User: I have two sequences to work from. The target is a DOMON-like domain-containing protein from Sphingomonadaceae: METYWLTCHPDTPGKAIKAISAKVSHASADNIGLWFDLHGETAQLVWPQWALPRRADNLWQSTCFEMFIADGAGPGYREFNFSPGGAWAGYGFDSYREGMRDLDFDRVPEVYEATRTPECCSLHARIVALAKREARISLSAVIEERNGTKSYWALAHPPGKPDFHHPTCFAATLPPPSTA
The binder, a 94-residue minibinder, starts as: MIEEELEKLTKKELELLAKVIKEMIKKGGGKTKEELIKIARDYIENYLENSDLSDEEKFMLGFAVRYRIKYLLAFPGVDLEGVLDLVEKIIKER

A model of the two together, with the target as the first chain:
Amino acid sequence: METYWLTCHPDTPGKAIKAISAKVSHASADNIGLWFDLHGETAQLVWPQWALPRRADNLWQSTCFEMFIADGAGPGYREFNFSPGGAWAGYGFDSYREGMRDLDFDRVPEVYEATRTPECCSLHARIVALAKREARISLSAVIEERNGTKSYWALAHPPGKPDFHHPTCFAATLPPPSTA
Amino acid sequence: MIEEELEKLTKKELELLAKVIKEMIKKGGGKTKEELIKIARDYIENYLENSDLSDEEKFMLGFAVRYRIKYLLAFPGVDLEGVLDLVEKIIKER
């Protein structure tokens, strides 16, 4: 599994977190795993206690981990959001921020806190998202601190304000399934 | 909704889950939820460390079982023996 390092958007410097890494696995055509590790002063984070999983909108308003998957060669893509508290969301788009719709899932996304220490938090997620081949992806995070500061982390950032939907953010590749 | 969550698992995942629940029943008398989670985590870690699975396979198998344990323990007064019976029934049907 390849390790990706997220970059904090320069206009949203946070204080608590020094580094965020992500790993992606593609074990089978419908089984994508995500692993986010945060390093820093984790007591300063807004990090909700895990509860029963549920779909929820607007998760990006607080601490939230995200993956975007491009839909082939066209402009469409899917967005998956995960809260440490167990909430998740999935959306499809026809093109950049256009045609937004809730995704239907036979098996809903799963998320849980893997590690919580004073120096490290880890969030794991699994998506049952059919991806038969490699795809361009984006990995990102919104980090809220107890003082109300939010920082925006992504593989890459376009000019201007944070924008995780921007095509330049799709700077990594979901490999083809390992068991094909 | 417990049955629905279990039906999402592969046979290998259900088999490990059954072993973990048995360990929790064996060791779990008078334990808090946090102590039960530790029993489960320690069992899973040892099982995976002694396997010949790849790092990716260990991650995915471990994820599936750890998530289900957290899910089950989110319910007050969960009946672990009843859940074990259900898991074993689903295994037998596959």
Where do they meet?

Expert: Mostly along the binder's helix 4, which lies against target strands containing S25–A27, N31–W35, E110–Y112 and H124–R126. Target loops add W50, L52 and P53 on one side and S178 and T179 on another. The binder's F59, F63 and Y67 face much of the strand surface, Y71 and F75 reach the target's L52, and E56 sits by S25, H26 and S178. From helix 1, K8 meets the target's R107. All of this is computed: the structures are models, and the outcomes reflect predicted interface quality, with no experiment behind them.

User: Round 1 is R68→K + A74→G, both in helix 4. What happens?

Expert: Binding is predicted to weaken sharply, so the template stays as it is. In the template, R68 forms a salt bridge with the target's E110 while sitting near two like charges, R107 and R126; A74 only grazes W50 and L52. With both mutations, the model finds no reliable placement. Lysine keeps the positive charge, so these contacts don't explain the drop, and the two mutations share it.

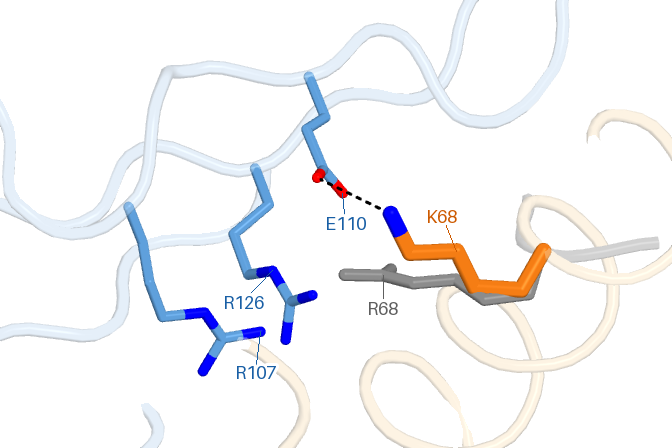
R68→K beside the target's R107, E110 and R126, with the old side chain gray, the new one orange and target residues blue. In every panel, a dashed line is a polar contact in that particular model; the text counts only contacts that most of the models share.

User: Round 2 combines G30→V in a loop with M60→E and A64→G in helix 4. How does it fare?

Expert: The modelled interface improves, and all three mutations enter the template. M60 packs against the target's G33 and R126. E60 instead hydrogen-bonds to S25 and N31, packs on A27 and forms a salt bridge with R126. An acid probably suits this polar, positively charged spot better than methionine does. Position 30 has no steady contact before or after, and G64 only brushes R126, but no variant separates the three.

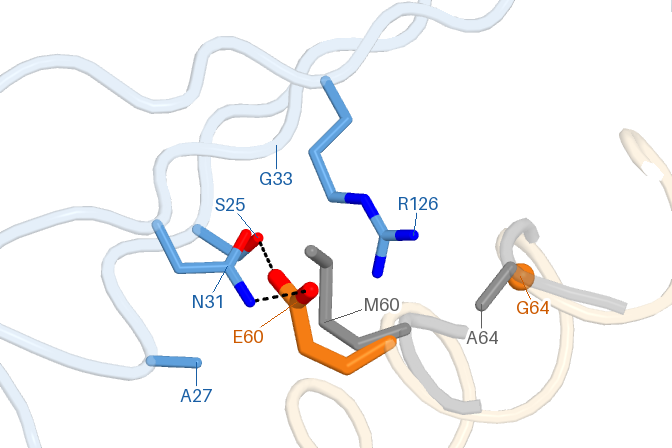
M60→E and A64→G near the target's S25, A27, N31, G33 and R126.

User: Round 3 is E13→N in helix 2, R41→K in helix 3 and E56→L in helix 4. Better or worse?

Expert: Worse: binding is predicted to weaken, and the template is kept. E56 packs on the target's S25 and hydrogen-bonds to S178 and to the backbone of H26; L56 merely grazes S25 and S178. N13 loses a salt bridge with R126, while position 41 lightly touches A114 either way. Leucine's side chain can't hydrogen-bond, which may count at this polar edge, though the loss at 13 could matter as much.

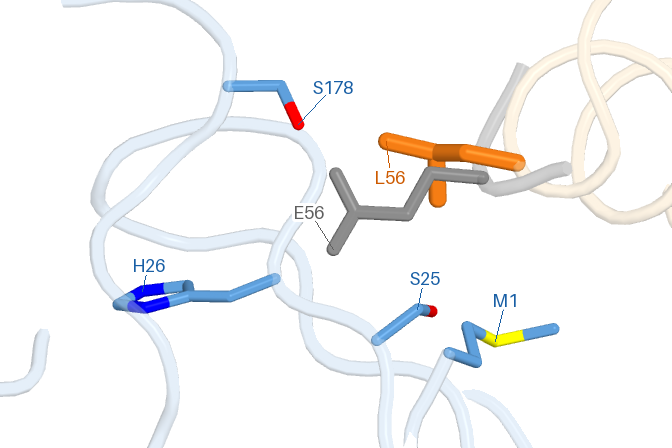
E56→L beside the target's M1, S25, H26 and S178.

User: Round 4 tries E5→D in helix 1 with E60→H and R66→K in helix 4. What is predicted?

Expert: A large loss of binding; the template doesn't change. E5 sits near a like charge, the target's E110. E60 holds its contacts with S25, A27, N31 and R126, and R66 packs on Y112. The triple variant has no trustworthy pose, so no new contacts can be read. Histidine lacks glutamate's negative charge, a plausible handicap beside R126, but the blame can't be divided.

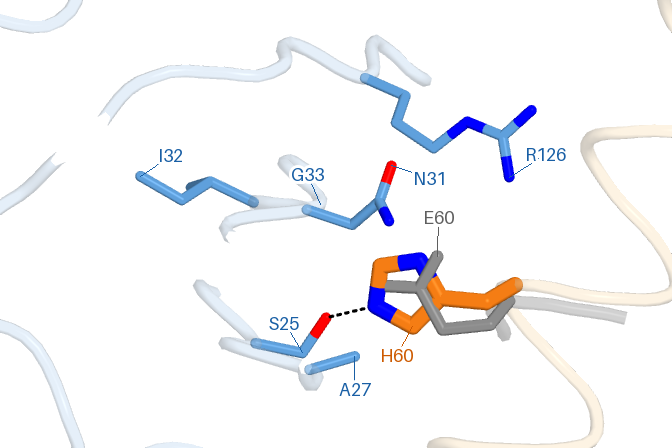
E60→H among the target's S25, A27, N31, I32, G33 and R126.

User: Round 5 pairs K8→Y in helix 1 with Y67→F in helix 4. Does it help?

Expert: Neither way: predicted binding is about level, so the template stands. Y8 packs on the target's R107, which K8 only grazes. F67 keeps its packing on E110 and Y112 and gains P53, but loses W50 and V111. Elsewhere, K70 now packs on Y112 and A74 on L52. Phenylalanine keeps the aromatic ring and drops only the hydroxyl, which may be why so little changes.

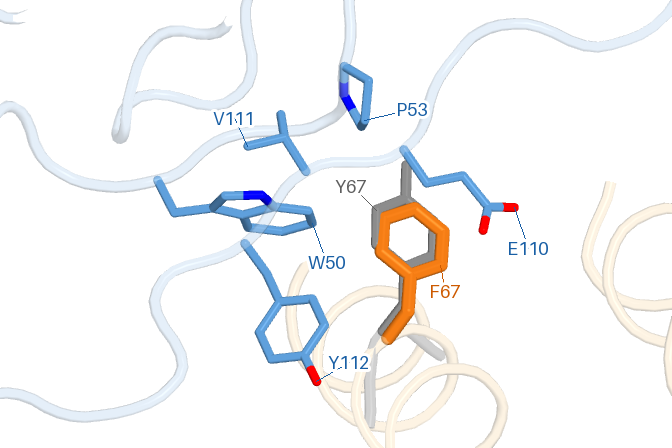
Y67→F near the target's W50, P53, E110, V111 and Y112.

User: Round 6 is E5→Y in helix 1 plus E56→N and F59→H in helix 4. Where does that lead?

Expert: The modelled interface deteriorates, and the mutations are dropped. F59 packs on the target's G33, L34, W35 and H124, whereas H59 lightly touches W35 alone. N56 keeps the hydrogen bond to S178 but loses S25 and the backbone of H26. F63 also loses E110, A125 and R126. New salt bridges, E13 to R107 and R66 to E113, don't compensate. Histidine is more polar than phenylalanine, a likely poor match for this largely nonpolar patch, though three mutations share the result.

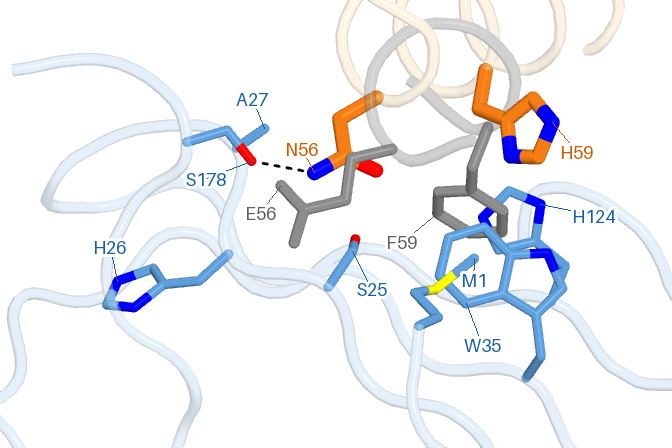
E56→N and F59→H near the target's M1, S25, H26, A27, W35, H124 and S178.

User: Round 7 puts G64→A together with Y67→F, both in helix 4. Any difference?

Expert: Almost none is predicted, and the template carries on. A64 gives up a faint touch on the target's R126. F67 again swaps W50 and V111 for P53 while keeping E110 and Y112, and K70 gains Y112. Two polar contacts disappear: E13's salt bridge with R126 and E56's bond to the backbone of H26. The contacts don't show why these losses cost so little.

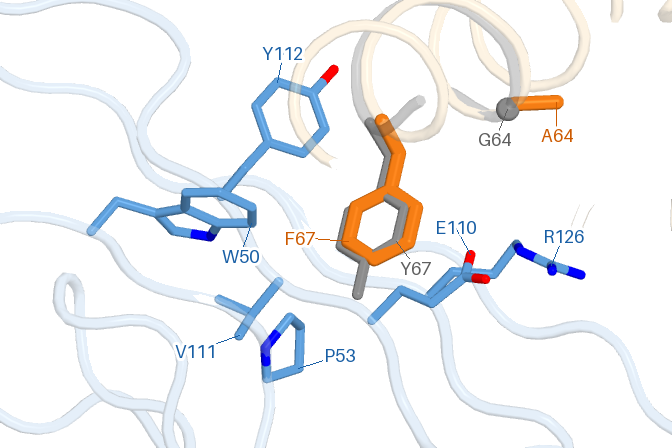
Y67→F and G64→A near the target's W50, P53, E110, V111, Y112 and R126.

User: Round 8 keeps Y67→F but pairs it with E56→D, also in helix 4. And now?

Expert: Binding is predicted to strengthen, and both mutations join the template. D56 retains E56's hydrogen bonds to S178 and the backbone of H26, still packs on S25 and adds A27. F67 keeps all of Y67's target contacts and gains P53, and F59 now also packs on S25. Y67→F made little difference in its two earlier pairings, which hints that the shorter acid at 56 helps, but E56→D is never tried alone.

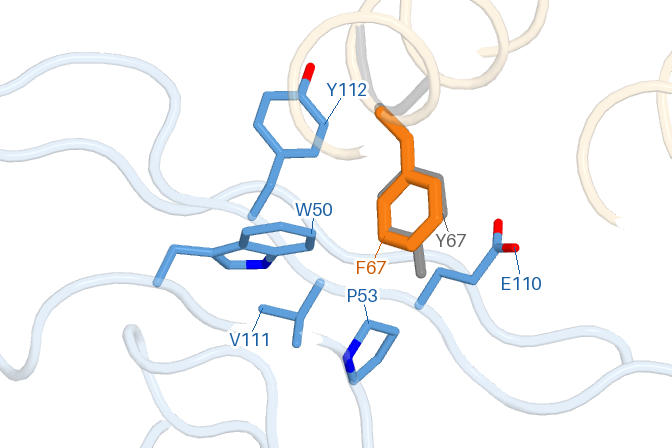
Y67→F beside the target's W50, P53, E110, V111 and Y112.

User: Round 9 is D55→L at the start of helix 4 and F75→Y in the loop after it. What does the model say?

Expert: It expects much weaker binding, so the template holds. L55 packs on the target's M1, which D55 only brushes. Meanwhile Y75 has a lighter hold on L52 than F75, D56 loses its bond to the backbone of H26 while packing on S178, and F59 lets go of S25. One extra greasy contact evidently doesn't make up for the rest; which mutation does the harm is unclear.

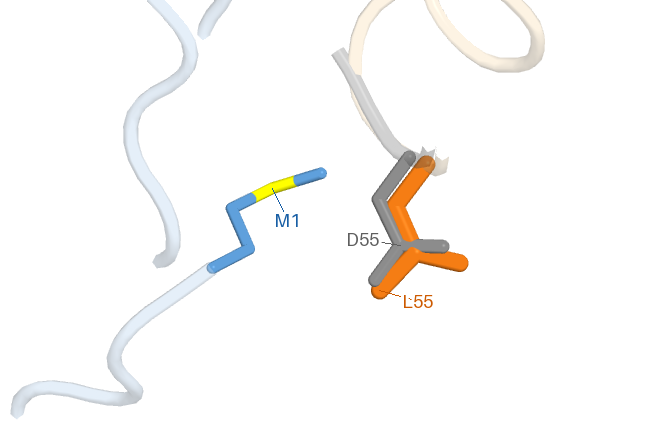
D55→L beside the target's M1.

User: Round 10 changes three helix 4 positions: D55→M, F63→Y and K70→P. Outcome?

Expert: The modelled interface deteriorates badly, and nothing is carried forward. F63 packs on the target's E110, Y112, H124, A125 and R126, K70 packs on W50, and D55 skims M1. The variant yields no dependable pose. Proline fits poorly in the middle of a helix, so K70→P is a reasonable suspect, but the other two can't be cleared.

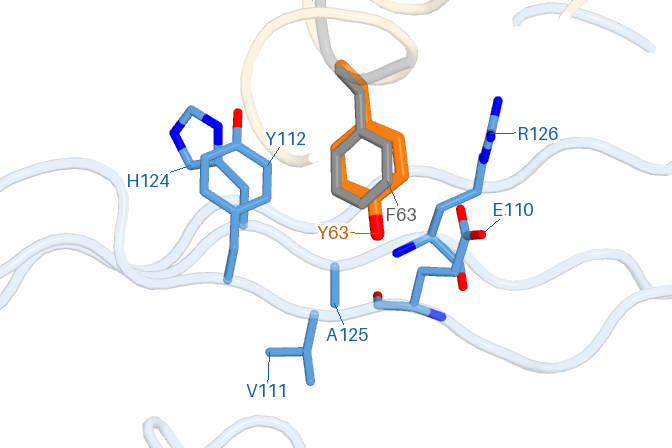
F63→Y, laid onto the earlier design's pose, near the target's E110, V111, Y112, H124, A125 and R126.

User: Round 11 is E60→T + F67→L + Y71→R, again all in helix 4. How does that go?

Expert: Predicted binding falls steeply; the template is unchanged. E60 packs on the target's A27 and N31 and hydrogen-bonds to N31. F67 covers W50, P53, E110, V111 and Y112, and Y71 packs on L52. None of this can be traced in the variant, whose placement is uncertain. Leucine has no aromatic ring and arginine brings charge to a nonpolar contact, so either could hurt.

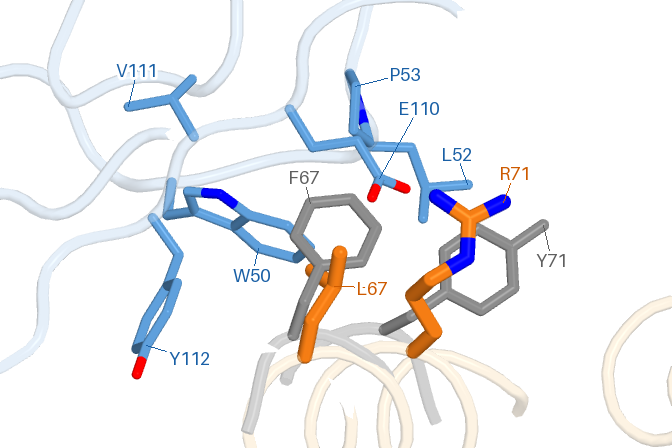
F67→L and Y71→R near the target's W50, L52, P53, E110, V111 and Y112.

User: Round 12 takes E5→L in helix 1 and R66→H in helix 4. What follows?

Expert: Much weaker binding is expected, and the template remains. L5 no longer sits near the like-charged E110 of the target, and H66 still packs on Y112. E60 even gains a salt bridge with R126. On the other side, D56 loses A27 and the backbone of H26, and F59 loses S25. Those losses fit the direction, but hardly explain the size of the drop.

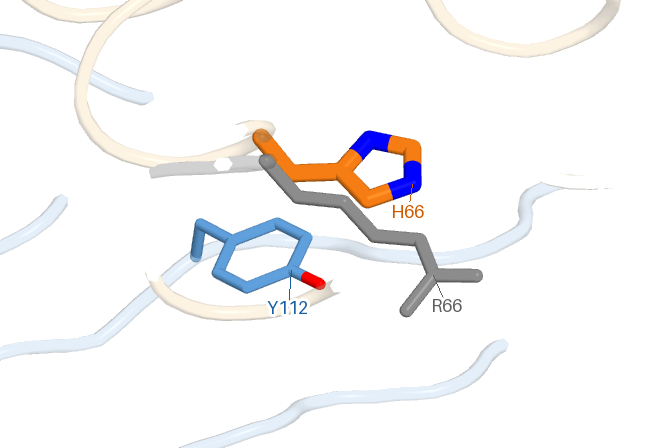
R66→H beside the target's Y112.

User: Round 13 is F63→V + R66→N, both in helix 4. Which way does it go?

Expert: The modelled interface improves greatly, and both mutations are carried forward. V63 touches less than F63 did, keeping only the target's Y112 and R126, while N66 still packs on Y112. Elsewhere, K8 gains a hydrogen bond to the backbone of D106, E13 a salt bridge with R107, and S54 a hydrogen bond to S178. E5 no longer crowds E110, though F59 loses S25 and F67 loses V111. The added polar contacts may outweigh what the smaller valine gives up; the pair is not separated.

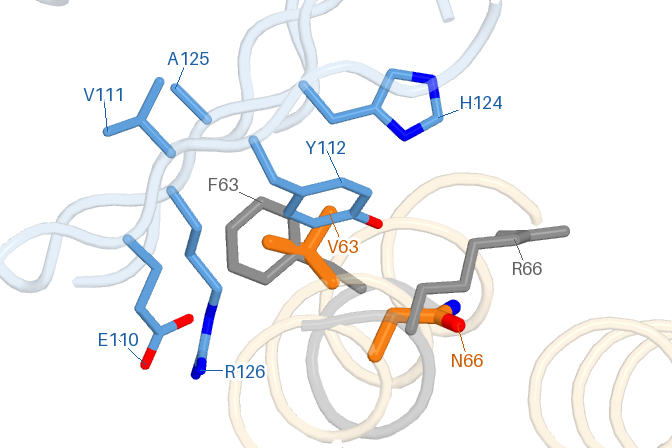
F63→V and R66→N near the target's E110, V111, Y112, H124, A125 and R126.

User: Round 14 has L9→A, in the loop after helix 1, and E57→D in helix 4. Result?

Expert: Binding is predicted to weaken severely, leaving the template in place. L9 barely reaches the target's R107, and E57 packs on T179. The model can't place the variant with confidence. Both replacements are smaller, so lost reach is possible, but such modest contacts don't account for so large a fall.

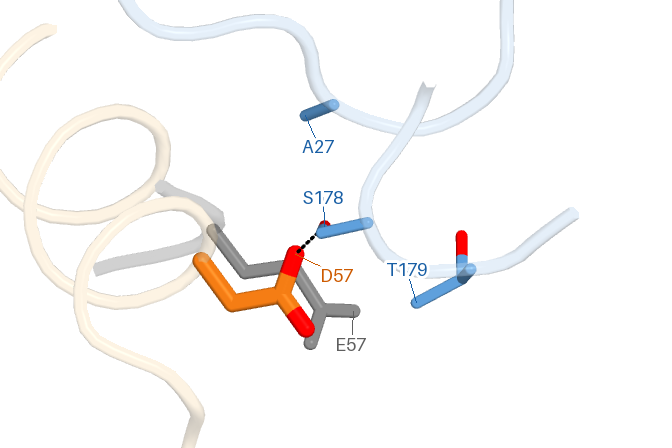
E57→D near the target's A27, S178 and T179.

User: Round 15 is D55→P + E60→V, both in helix 4. Does the template change?

Expert: No, predicted binding is essentially unchanged. V60 still packs on the target's A27, N31 and R126 but loses S25 and E60's hydrogen bonds to S25 and the backbones of H26 and A27. P55 loses a faint touch on M1. D56 trades its bond to the backbone of H26 for one to S178, and its own backbone now bonds to S25. F59 regains S25, while S54 loses S178. Retained packing and these new bonds may offset the losses.

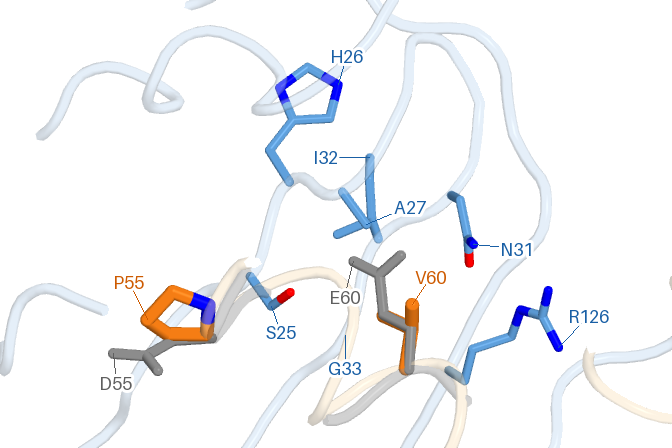
E60→V and D55→P near the target's S25, H26, A27, N31, I32, G33 and R126.

User: Round 16 combines E13→W in helix 2 with E60→L and F67→N in helix 4. What is the prediction?

Expert: Far weaker binding, so the template is retained. E13 forms salt bridges with the target's R107 and R126, E60 bonds and packs around S25–A27, and F67 packs on W50, P53, E110 and Y112. The variant has no confident placement. Tryptophan can't supply E13's negative charge, and asparagine lacks F67's ring; either may contribute.

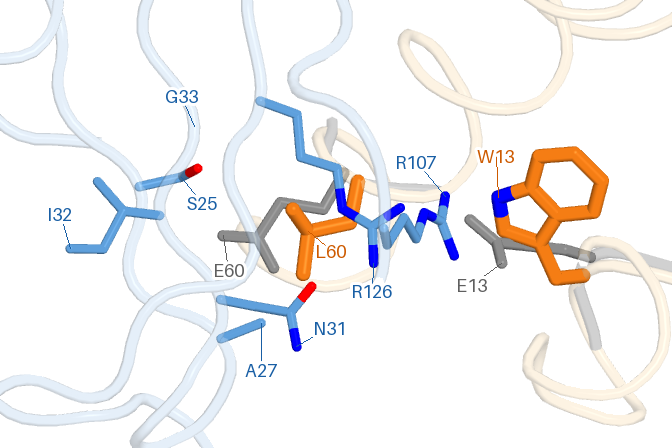
E60→L and E13→W, laid onto the earlier design's pose, near the target's S25, A27, N31, I32, G33, R107 and R126.

User: Round 17 is F67→L + R68→Y, neighbours in helix 4. How does it compare?

Expert: The modelled interface deteriorates heavily, and the template survives. F67 packs on the target's W50, P53, E110 and Y112, and R68 forms the salt bridge with E110. Neither can be followed in the variant, which lacks a reliable pose. The swap removes both an aromatic ring and a positive charge, a plausible double loss.

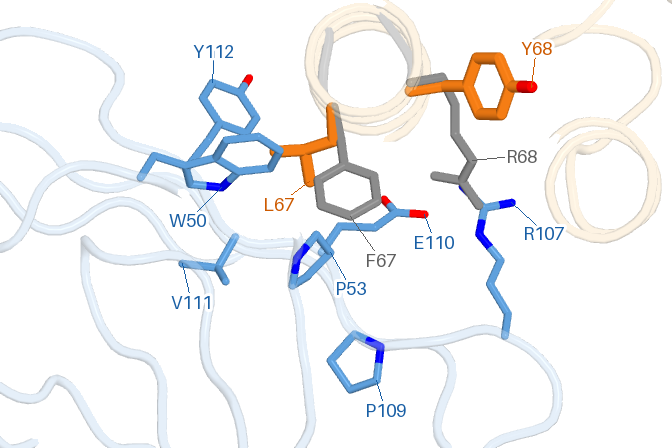
F67→L and R68→Y, laid onto the earlier design's pose, near the target's W50, P53, R107, P109, E110, V111 and Y112.

User: So which design comes out on top?

Expert: The round 13 design, carrying G30→V, E56→D, M60→E, F63→V, A64→G, R66→N and Y67→F. Its predicted binding is far stronger than the starting design's: MIEEELEKLTKKELELLAKVIKEMIKKGGVKTKEELIKIARDYIENYLENSDLSDDEKFELGVGVNFRIKYLLAFPGVDLEGVLDLVEKIIKER

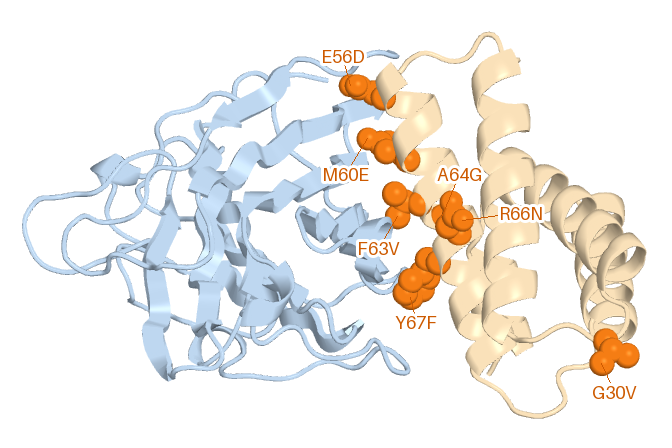
The whole final complex, with the target pale blue, the binder pale orange and the side chains that differ from the start as orange spheres.

User: What does this target want from a binder?

Expert: The predictions favor a helix 4 that changes character along its length. At 56, near the target's S25, H26 and S178, they favor a short acid; leucine and asparagine appear only in weaker variants. At 60, glutamate bonds well around S25–N31, yet valine holds level alongside D55→P, so an acid isn't strictly required. Histidine, threonine and leucine there all sit in failing combinations.

Keep aromatic rings at 59, against G33–W35 and H124, and at 67, against W50, P53 and Y112, where tyrosine and phenylalanine both serve. Y71 and F75 cover L52. At 63 and 66, by Y112, valine with asparagine is the favored pair, though tested only together.

Charge matters too: R68 pairs with E110, and E13 with R107 and R126; every replacement of either comes with a loss. Avoid proline at 70, and be wary of greasy residues at 55. Changes at E5 also accompany losses, for reasons the contacts don't show. Most of these warnings come from combined mutations, so they are leads rather than rules.